# Fitting a nanobody to the strands of human ISCU

The site on the human iron-sulfur cluster assembly enzyme ISCU posed a mixed chemical problem. Its strands displayed leucine, valine and phenylalanine close to several lysines, so a binder had to cover a greasy surface while accommodating positive charges that are costly to bury.

The target sequence was: YHKKVVDHYENPRNVGSLDKTSKNVGTGLVGAPACGDVMKLQIQVDEKGKIVDARFKTFGCGSAIASSSLATEWVKGKTVEEALTIKNTDIAKELCLPPVKLHCSMLAEDAIKAALADYKLKQEPKKGEAEKK

The starting nanobody (VHH) was: QVQLVESGGGVVQPGRSLRLSCAASGFPLITAYMGWYRQAPGKQRELVASIEPLDDPANYADSVKGRFTISRDNSKNTMYLQMNSLKPEDTAVYYCAKDAGLGPYDSEKYWGQGTQVTVSS

Structure prediction before any mutation:
């Protein structure tokens, strides 16, 4: 593994969980059952649409752990719209992933997108509920 | 090969507790959607409790909420169902199951052989 992958594997950033039932938390759970990798990435978004916390749990190879660890670092401080621009190719370049490990960066991009999609669904108004006033 | 082996069933009095075990092989348990199901005589098999990959929070049937707890020990690759305050209505064959895919949208499952739980005075 490249030195940056080893660093993220040995010193993973933002390991843990957020309350997935919270309206301001988006959760992405992605993986390939055939290859055995599973990534969970969660974001917490403030009232201004800024990602103020990000957490991950990953089962997989060192490149899968490093990709999800880096993804949590990169989304923190971004708006939801800015985080959507993060691409697997950027993750793969930063970690210097070999061709056989590129699927790890693809899963990390998918995890970001799934978390953002889950967050956006939670912001939709409840059906049939009327506010007093 | 995916294999699931249930154990821990038995005959108990109402109000007592049992702990069921499901020993899994052929896959890391932490990666799977897993569940406990039960089938009483003459009834359809029903979901009792499920647990999501990476030890995410469990889901329970209303009839067992507050009495049953699903968990897993990833070091032993074993899933558990702690059943407290047992009632005669809990009498059934209990099965553990693994979903074939990563989410609840996949209807295909791998099943264990089942373990009998009988609650009677």
């Amino acid at each position: 593994y490249h030195k940056k992958v080893v660093d993220h594997y040995e010193n993973p950033r933002n390991v843990g969980s957020l309350d997935k039932t919270s309206k301001n938390v988006g959760t992405g759970l992605v993986g390939a059952p055939a290859c055995g990798d599973v990534m969970k990435l969660q974001i917490q978004v403030d009232e201004k649409g800024k990602i103020v916390d990000a957490r991950f749990k990953t089962f997989g190879c060192g490149s899968a752990i490093a990709s999800s660890s880096l993804a949590t670092e990169w989304v923190k401080g971004k708006t939801v719209e800015e985080a959507l621009t993060i691409k697997n190719t950027d993750i793969a370049k930063e970690l210097c992933l070999p061709p056989v490990k590129l699927h790890c960066s693809m899963l990390a991009e998918d995890a970001i997108k799934a978390a953002l999609a889950d967050y956006k669904l939670k912001q939709e108004p409840k059906k049939g509920e009327a506010e007093k006033k | 090969q995916v294999q699931l082996v249930e154990s821990g069933g038995g005959v108990v009095q109402p109000g007592r507790s049992l702990r069921l075990s499901c020993a899994a092989s052929g896959f890391p348990l932490i990666t799977a959607y897993m569940g406990w199901y039960r089938q009483a005589p003459g009834k359809q098999r029903e979901l009792v409790a499920s647990i999501e990959p990476l030890d995410d929070p469990a889901n329970y049937a209303d009839s067992v909420k507050g009495r049953f707890t699903i968990s897993r020990d990833n070091s032993k690759n074993t899933m558990y169902l702690q059943m407290n305050s047992l009632k005669p209505e809990d009498t059934a064959v209990y099965y553990c199951a693994k979903d074939a895919g990563l989410g609840p949208y996949d209807s295909e499952k791998y099943w264990g052989q089942g373990t009998q739980v009988t609650v009677s005075s």

All structures and binding effects were computed, not measured. Residues are numbered sequentially along each chain, without an antibody numbering scheme.

At the start, the binder's CDR1 loop lay against target Phe59, CDR2 reached across the strands to target Lys20, and CDR3 touched target Val30. Each step mutated the parent, meaning the best design up to that point.

## Step 1: p.Pro28Trp/p.Ala100Phe

Binder Pro28 in CDR1 rested on target Phe59, while Ala100 in CDR3 had no regular partner. With large aromatics at both positions, the binder was predicted to be weaker than the parent, and the pair was dropped. The variant could not be placed reliably on the target. Added bulk may have disturbed the fit, but neither mutation could be blamed individually.

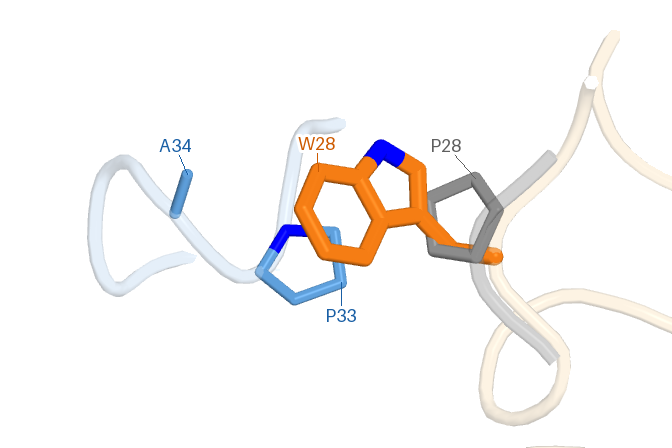
The p.Pro28Trp site near target Pro33 and Ala34, with the old binder overlaid on the new pose (old side chain gray, new orange, target residues blue). Each close-up shows one of several predicted models, with close polar atoms joined by dashes; the text follows the consensus of the predictions, so the two can differ.

## Step 2: p.Asp99Asn

Binder Asp99 in CDR3 made no lasting contact with ISCU. The asparagine variant's predicted affinity was higher, and it became the parent. Asn99 had no lasting contact either, and binder Tyr33 lost its contact with target Leu29. The contacts did not explain the gain, though removing a charge might have changed how the loop settled.

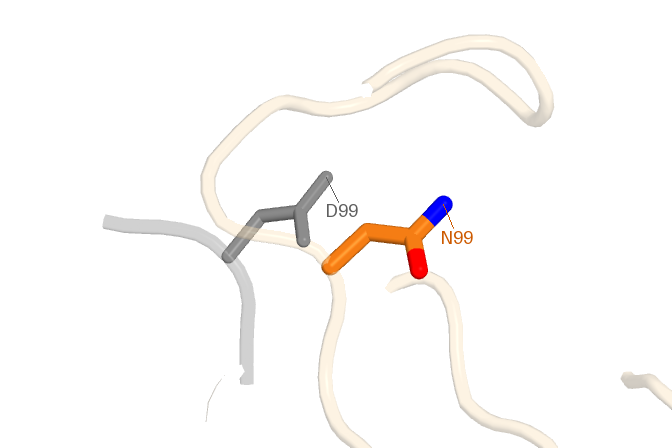
The p.Asp99Asn site, with no target residue near enough to draw.

## Step 3: p.Pro53Val

In CDR2, binder Pro53 lay against target Leu29. With valine there, the modelled association deteriorated, so proline stayed.

Val53 still reached Leu29, and binder Asp56 gained polar contacts with target Ser17 and Lys57. However, binder Pro28 left target Phe59 and binder Leu102 left target Val38. Proline restricts the backbone, and that stiffness may have helped seat the wider interface.

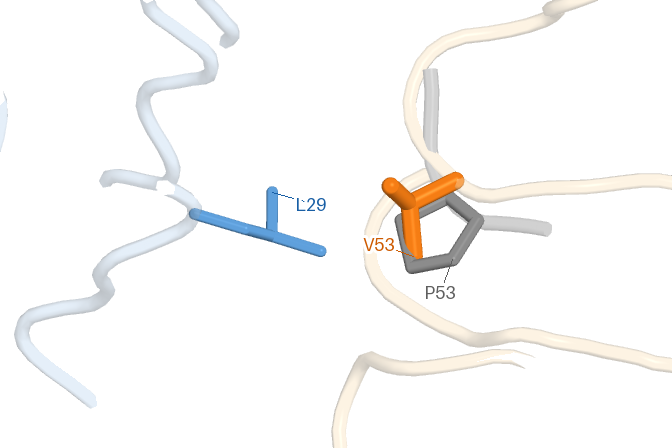
The p.Pro53Val mutation beside target Leu29.

## Step 4: p.Thr31His

Binder Thr31 in CDR1 touched both Val38 and Phe59 of the target. The binder with histidine was predicted to be far weaker than the parent and was discarded. No dependable binding arrangement emerged, which suggested that a ring was too large for the space threonine had occupied.

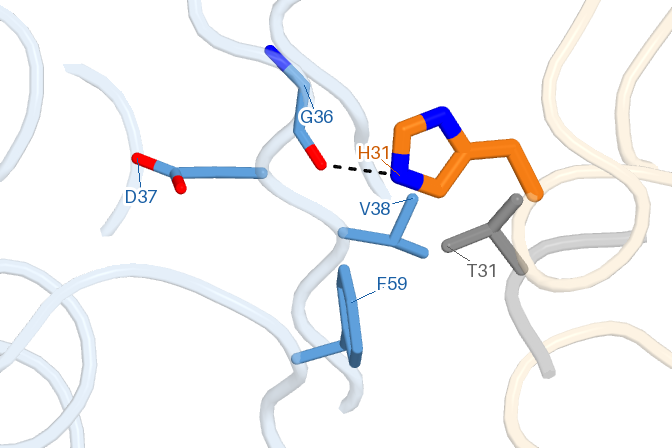
The p.Thr31His mutation with target Gly36, Asp37, Val38 and Phe59.

## Step 5: p.Asp56Glu/p.Tyr105Ser

Binder Asp56 in CDR2 only grazed target Lys57, and Tyr105 in CDR3 had no consistent contact. The double variant's computed affinity was about the same as that of the parent, which was retained.

The longer Glu56 formed a salt bridge with Lys57, while Ser105 remained unengaged. Exposed salt bridges often add little because water already solvates both charges well, although the two mutations could also have offset each other.

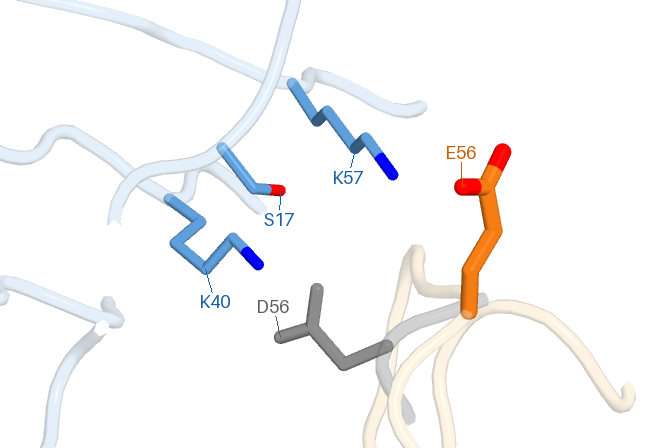
The p.Asp56Glu mutation with target Ser17, Lys40 and Lys57.

## Step 6: p.Asp56Gln

Binder Asp56, on the fringe of target Lys57, was next exchanged for a neutral amide. The predicted association probably deteriorated, and aspartate was kept.

Gln56 found no stable partner. Binder Asp55 paired with Lys57, but binder Leu54 lost target Lys57 and Phe59, and binder Leu102 lost target Val38. Alongside the tolerated glutamate, this hinted that negative charge was useful at position 56.

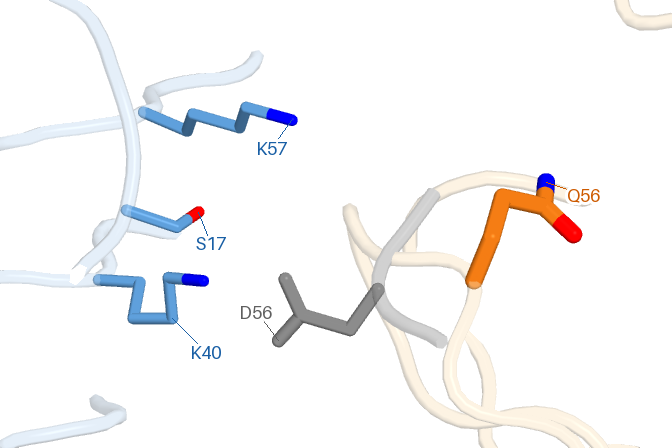
The p.Asp56Gln mutation near target Ser17, Lys40 and Lys57.

## Step 7: p.Leu54Tyr

Binder Leu54 in CDR2 nestled among target Val38, Met39, Lys40, Lys57 and Phe59. Tyrosine gave a weaker predicted binder than the parent and was not carried forward.

Tyr54 hydrogen-bonded to the backbone of Val38 and Phe59 and reached target Leu29 and Thr58, but gave up packing against Met39 and Phe59. Binder Ile30 also lost Phe59. The new bonds, including salt bridges from neighboring aspartates, apparently could not repay the loss of leucine's hydrophobic fit.

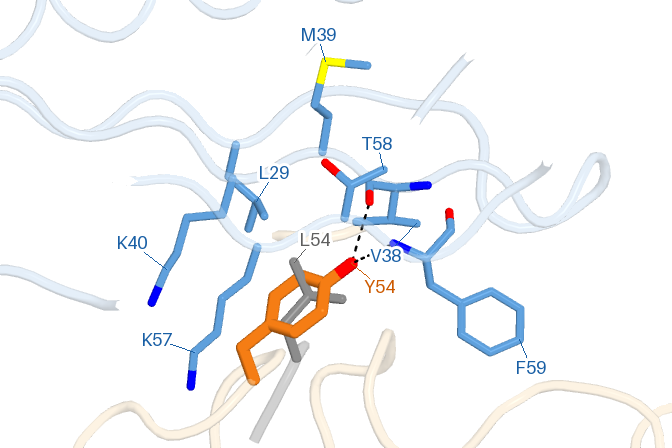
The p.Leu54Tyr mutation among target Leu29, Val38, Met39, Lys40, Lys57, Thr58 and Phe59.

## Step 8: p.Pro53His/p.Leu102Val

Binder Pro53 touched target Leu29, while Leu102 in CDR3 covered target Leu29, Val30 and Val38. This variant's predicted affinity was far lower, and the parent stood. Its position on ISCU was too uncertain to assign contacts. Altering two neighbors of Leu29 together may have undone that patch, though their separate effects were unknown.

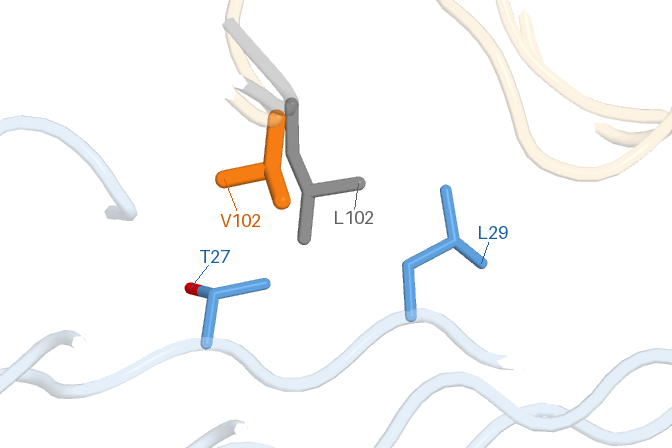
The p.Leu102Val site near target Thr27 and Leu29, with the old binder overlaid on the new pose.

## Step 9: p.Ala100Ser/p.Gly103His

Neither Ala100 nor Gly103 in the binder's CDR3 had a persistent target contact. With serine and histidine in their places, the modelled association improved, and both mutations entered the parent.

His103 lay against target Leu29, while Ser100 had no regular partner. A ring covering more of the leucine was a plausible explanation, but the serine could also have helped by shaping the loop.

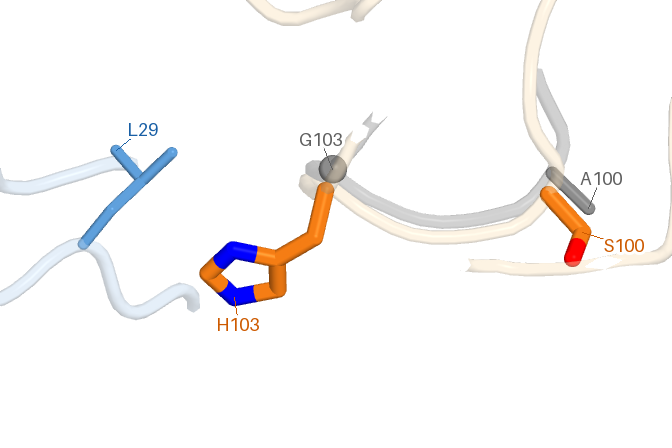
The p.Ala100Ser/p.Gly103His mutations with target Leu29.

## Step 10: p.His103Tyr

The binder's new His103, resting on target Leu29, was changed to tyrosine. The result was predicted to bind comparably to the parent, so histidine remained.

Tyr103 kept the contact and added a hydrogen bond to the Leu29 backbone. In CDR2, Asp55 replaced Asp56 as the partner of target Lys40. Either ring seemed able to cover the leucine, with no evident reward for the extra bond.

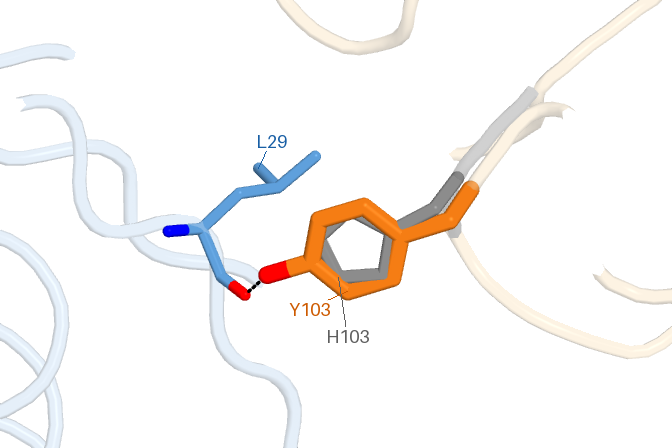
The p.His103Tyr mutation beside target Leu29.

## Step 11: p.Pro57Asp

Binder Pro57 in CDR2 had no sustained contact with the target. The aspartate variant's computed affinity was higher, making it the new parent.

Asp57 only brushed target Lys20, and the salt bridge to target Lys40 passed from binder Asp56 to Asp55. That handover had also occurred in step 10 without a gain, so extra negative charge near the lysines, or a freer backbone, seemed a likelier cause.

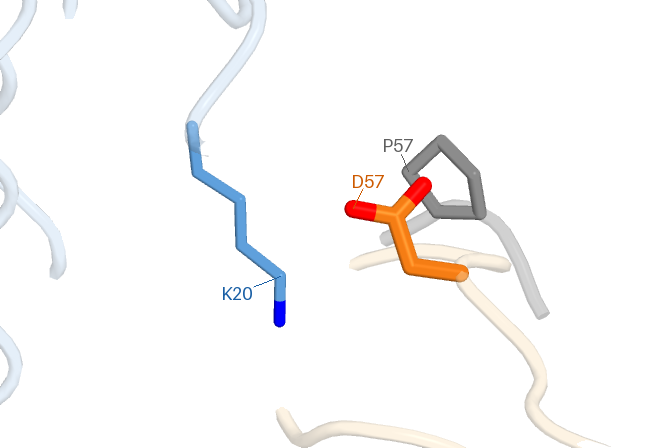
The p.Pro57Asp mutation near target Lys20.

## Step 12: p.His103Tyr

Binder His103 still leaned on target Leu29 when tyrosine was tried in the parent carrying Asp57. The predicted association held about level, and the parent was unchanged. Tyr103 again touched Leu29 and bonded to its backbone, supporting the idea that the two rings did much the same job.

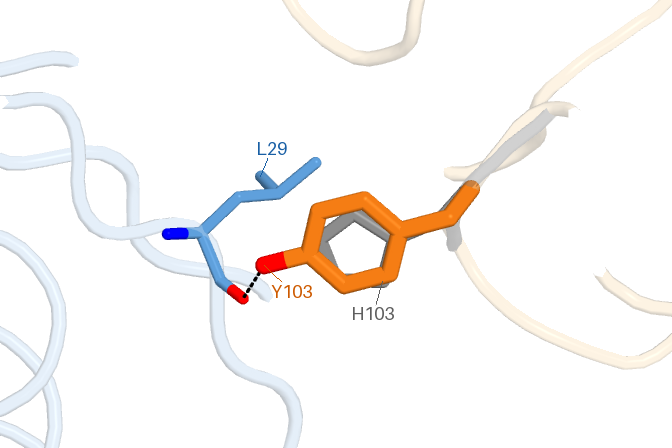
The p.His103Tyr site and target Leu29.

## Step 13: p.Ile30Val

Binder Ile30 in CDR1 sat against target Phe59. Shortened to valine, it gave a binder predicted to be on a par with the parent, which kept isoleucine.

The valine still reached Phe59, so the missing carbon appeared dispensable. Binder Pro104 and Tyr105 also picked up contacts with Lys133 and Lys132 at the target's tail, without a net benefit.

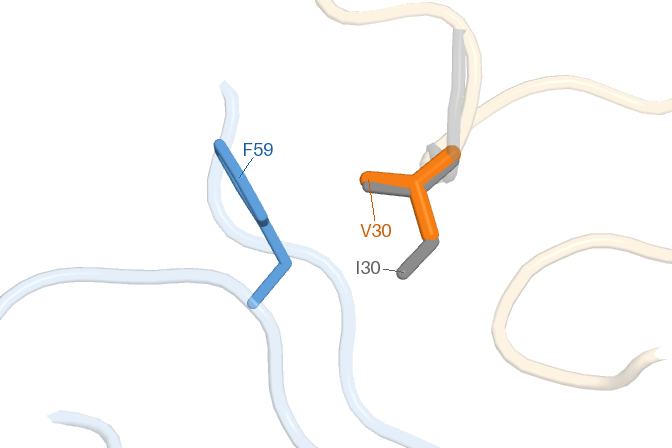
The p.Ile30Val mutation beside target Phe59.

## Step 14: p.Asn99Asp/p.His103Leu

Binder Asn99, which had no steady partner, reverted to aspartate, while His103, against target Leu29, became leucine. The variant's predicted affinity was far lower than the parent's, and it was rejected.

Leu103 still touched Leu29 and Asp99 stayed unengaged, but binder Pro53 lost Leu29, even as other CDR2 residues gained contacts. Step 2 made the restored charge a suspect, although losing the ring may also have mattered.

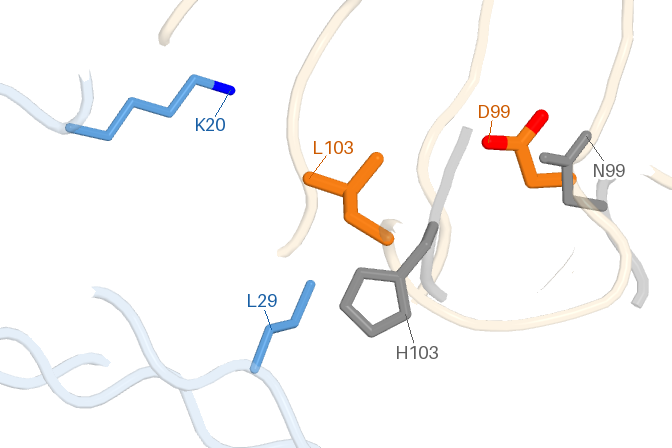
The p.Asn99Asp/p.His103Leu mutations with target Lys20 and Leu29.

## Step 15: p.Leu102Gln

Binder Leu102 covered the hydrophobic cluster of target Leu29, Val30 and Val38. With glutamine, the modelled association deteriorated sharply, and leucine was retained.

Gln102 merely skimmed those residues, along with target Gly31 and Pro33. Binder His103 lost Leu29, although Tyr33 regained it. A polar amide was probably a poor match for a patch offering few hydrogen bonds to replace those with water.

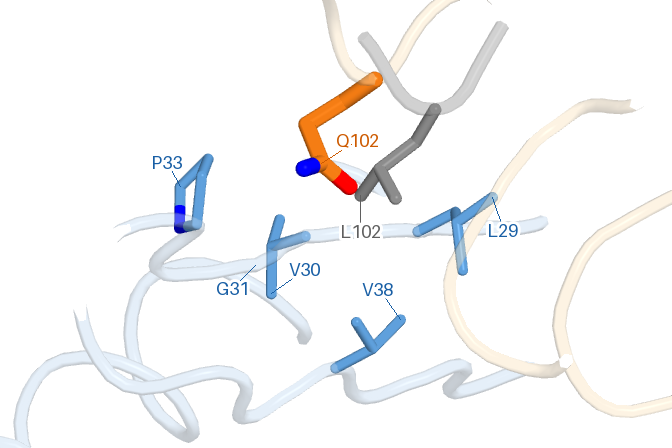
The p.Leu102Gln mutation with target Leu29, Val30, Gly31, Pro33 and Val38.

## The final design and what ISCU asked of it

The best design came from step 11 and carried p.Pro57Asp/p.Asp99Asn/p.Ala100Ser/p.Gly103His. It was predicted to bind far better than the starting nanobody, with moderate confidence in the modelled interface.

Its sequence was: QVQLVESGGGVVQPGRSLRLSCAASGFPLITAYMGWYRQAPGKQRELVASIEPLDDDANYADSVKGRFTISRDNSKNTMYLQMNSLKPEDTAVYYCAKNSGLHPYDSEKYWGQGTQVTVSS

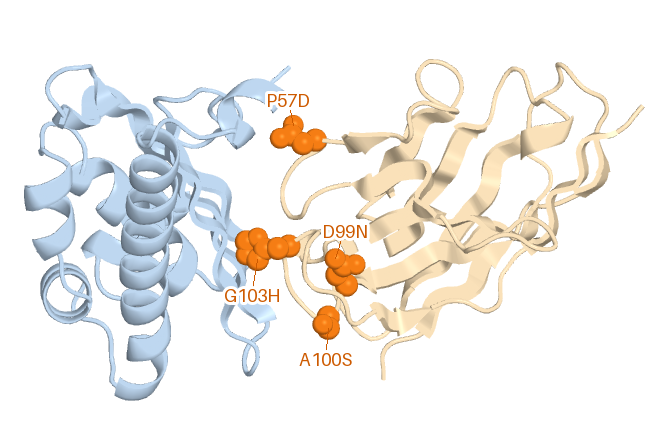
The final complex, with the target pale blue, the binder pale orange and side chains that differ from the start as orange spheres.

The predictions favored a closely fitted hydrophobic center. Binder Pro28, Ile30 and a compact Thr31 gathered around target Phe59, with valine also acceptable at 30. Binder Leu54 spanned the strands, while Pro53, Leu102 and a histidine or tyrosine ring at 103 covered the patch around target Leu29.

Around that center, they favored an acidic CDR2, with Glu52 paired to target Lys20, Asp55 to target Lys40, aspartate at binder position 57 and probably an acid at 56. In CDR3, by contrast, neutral asparagine was preferred to aspartate at 99.

The models argued against large rings at binder positions 31 and 54, replacing Pro53, and a polar side chain at 102. Extra hydrogen bonds and salt bridges did not reliably raise predicted affinity, especially when existing hydrophobic contacts were lost along the way.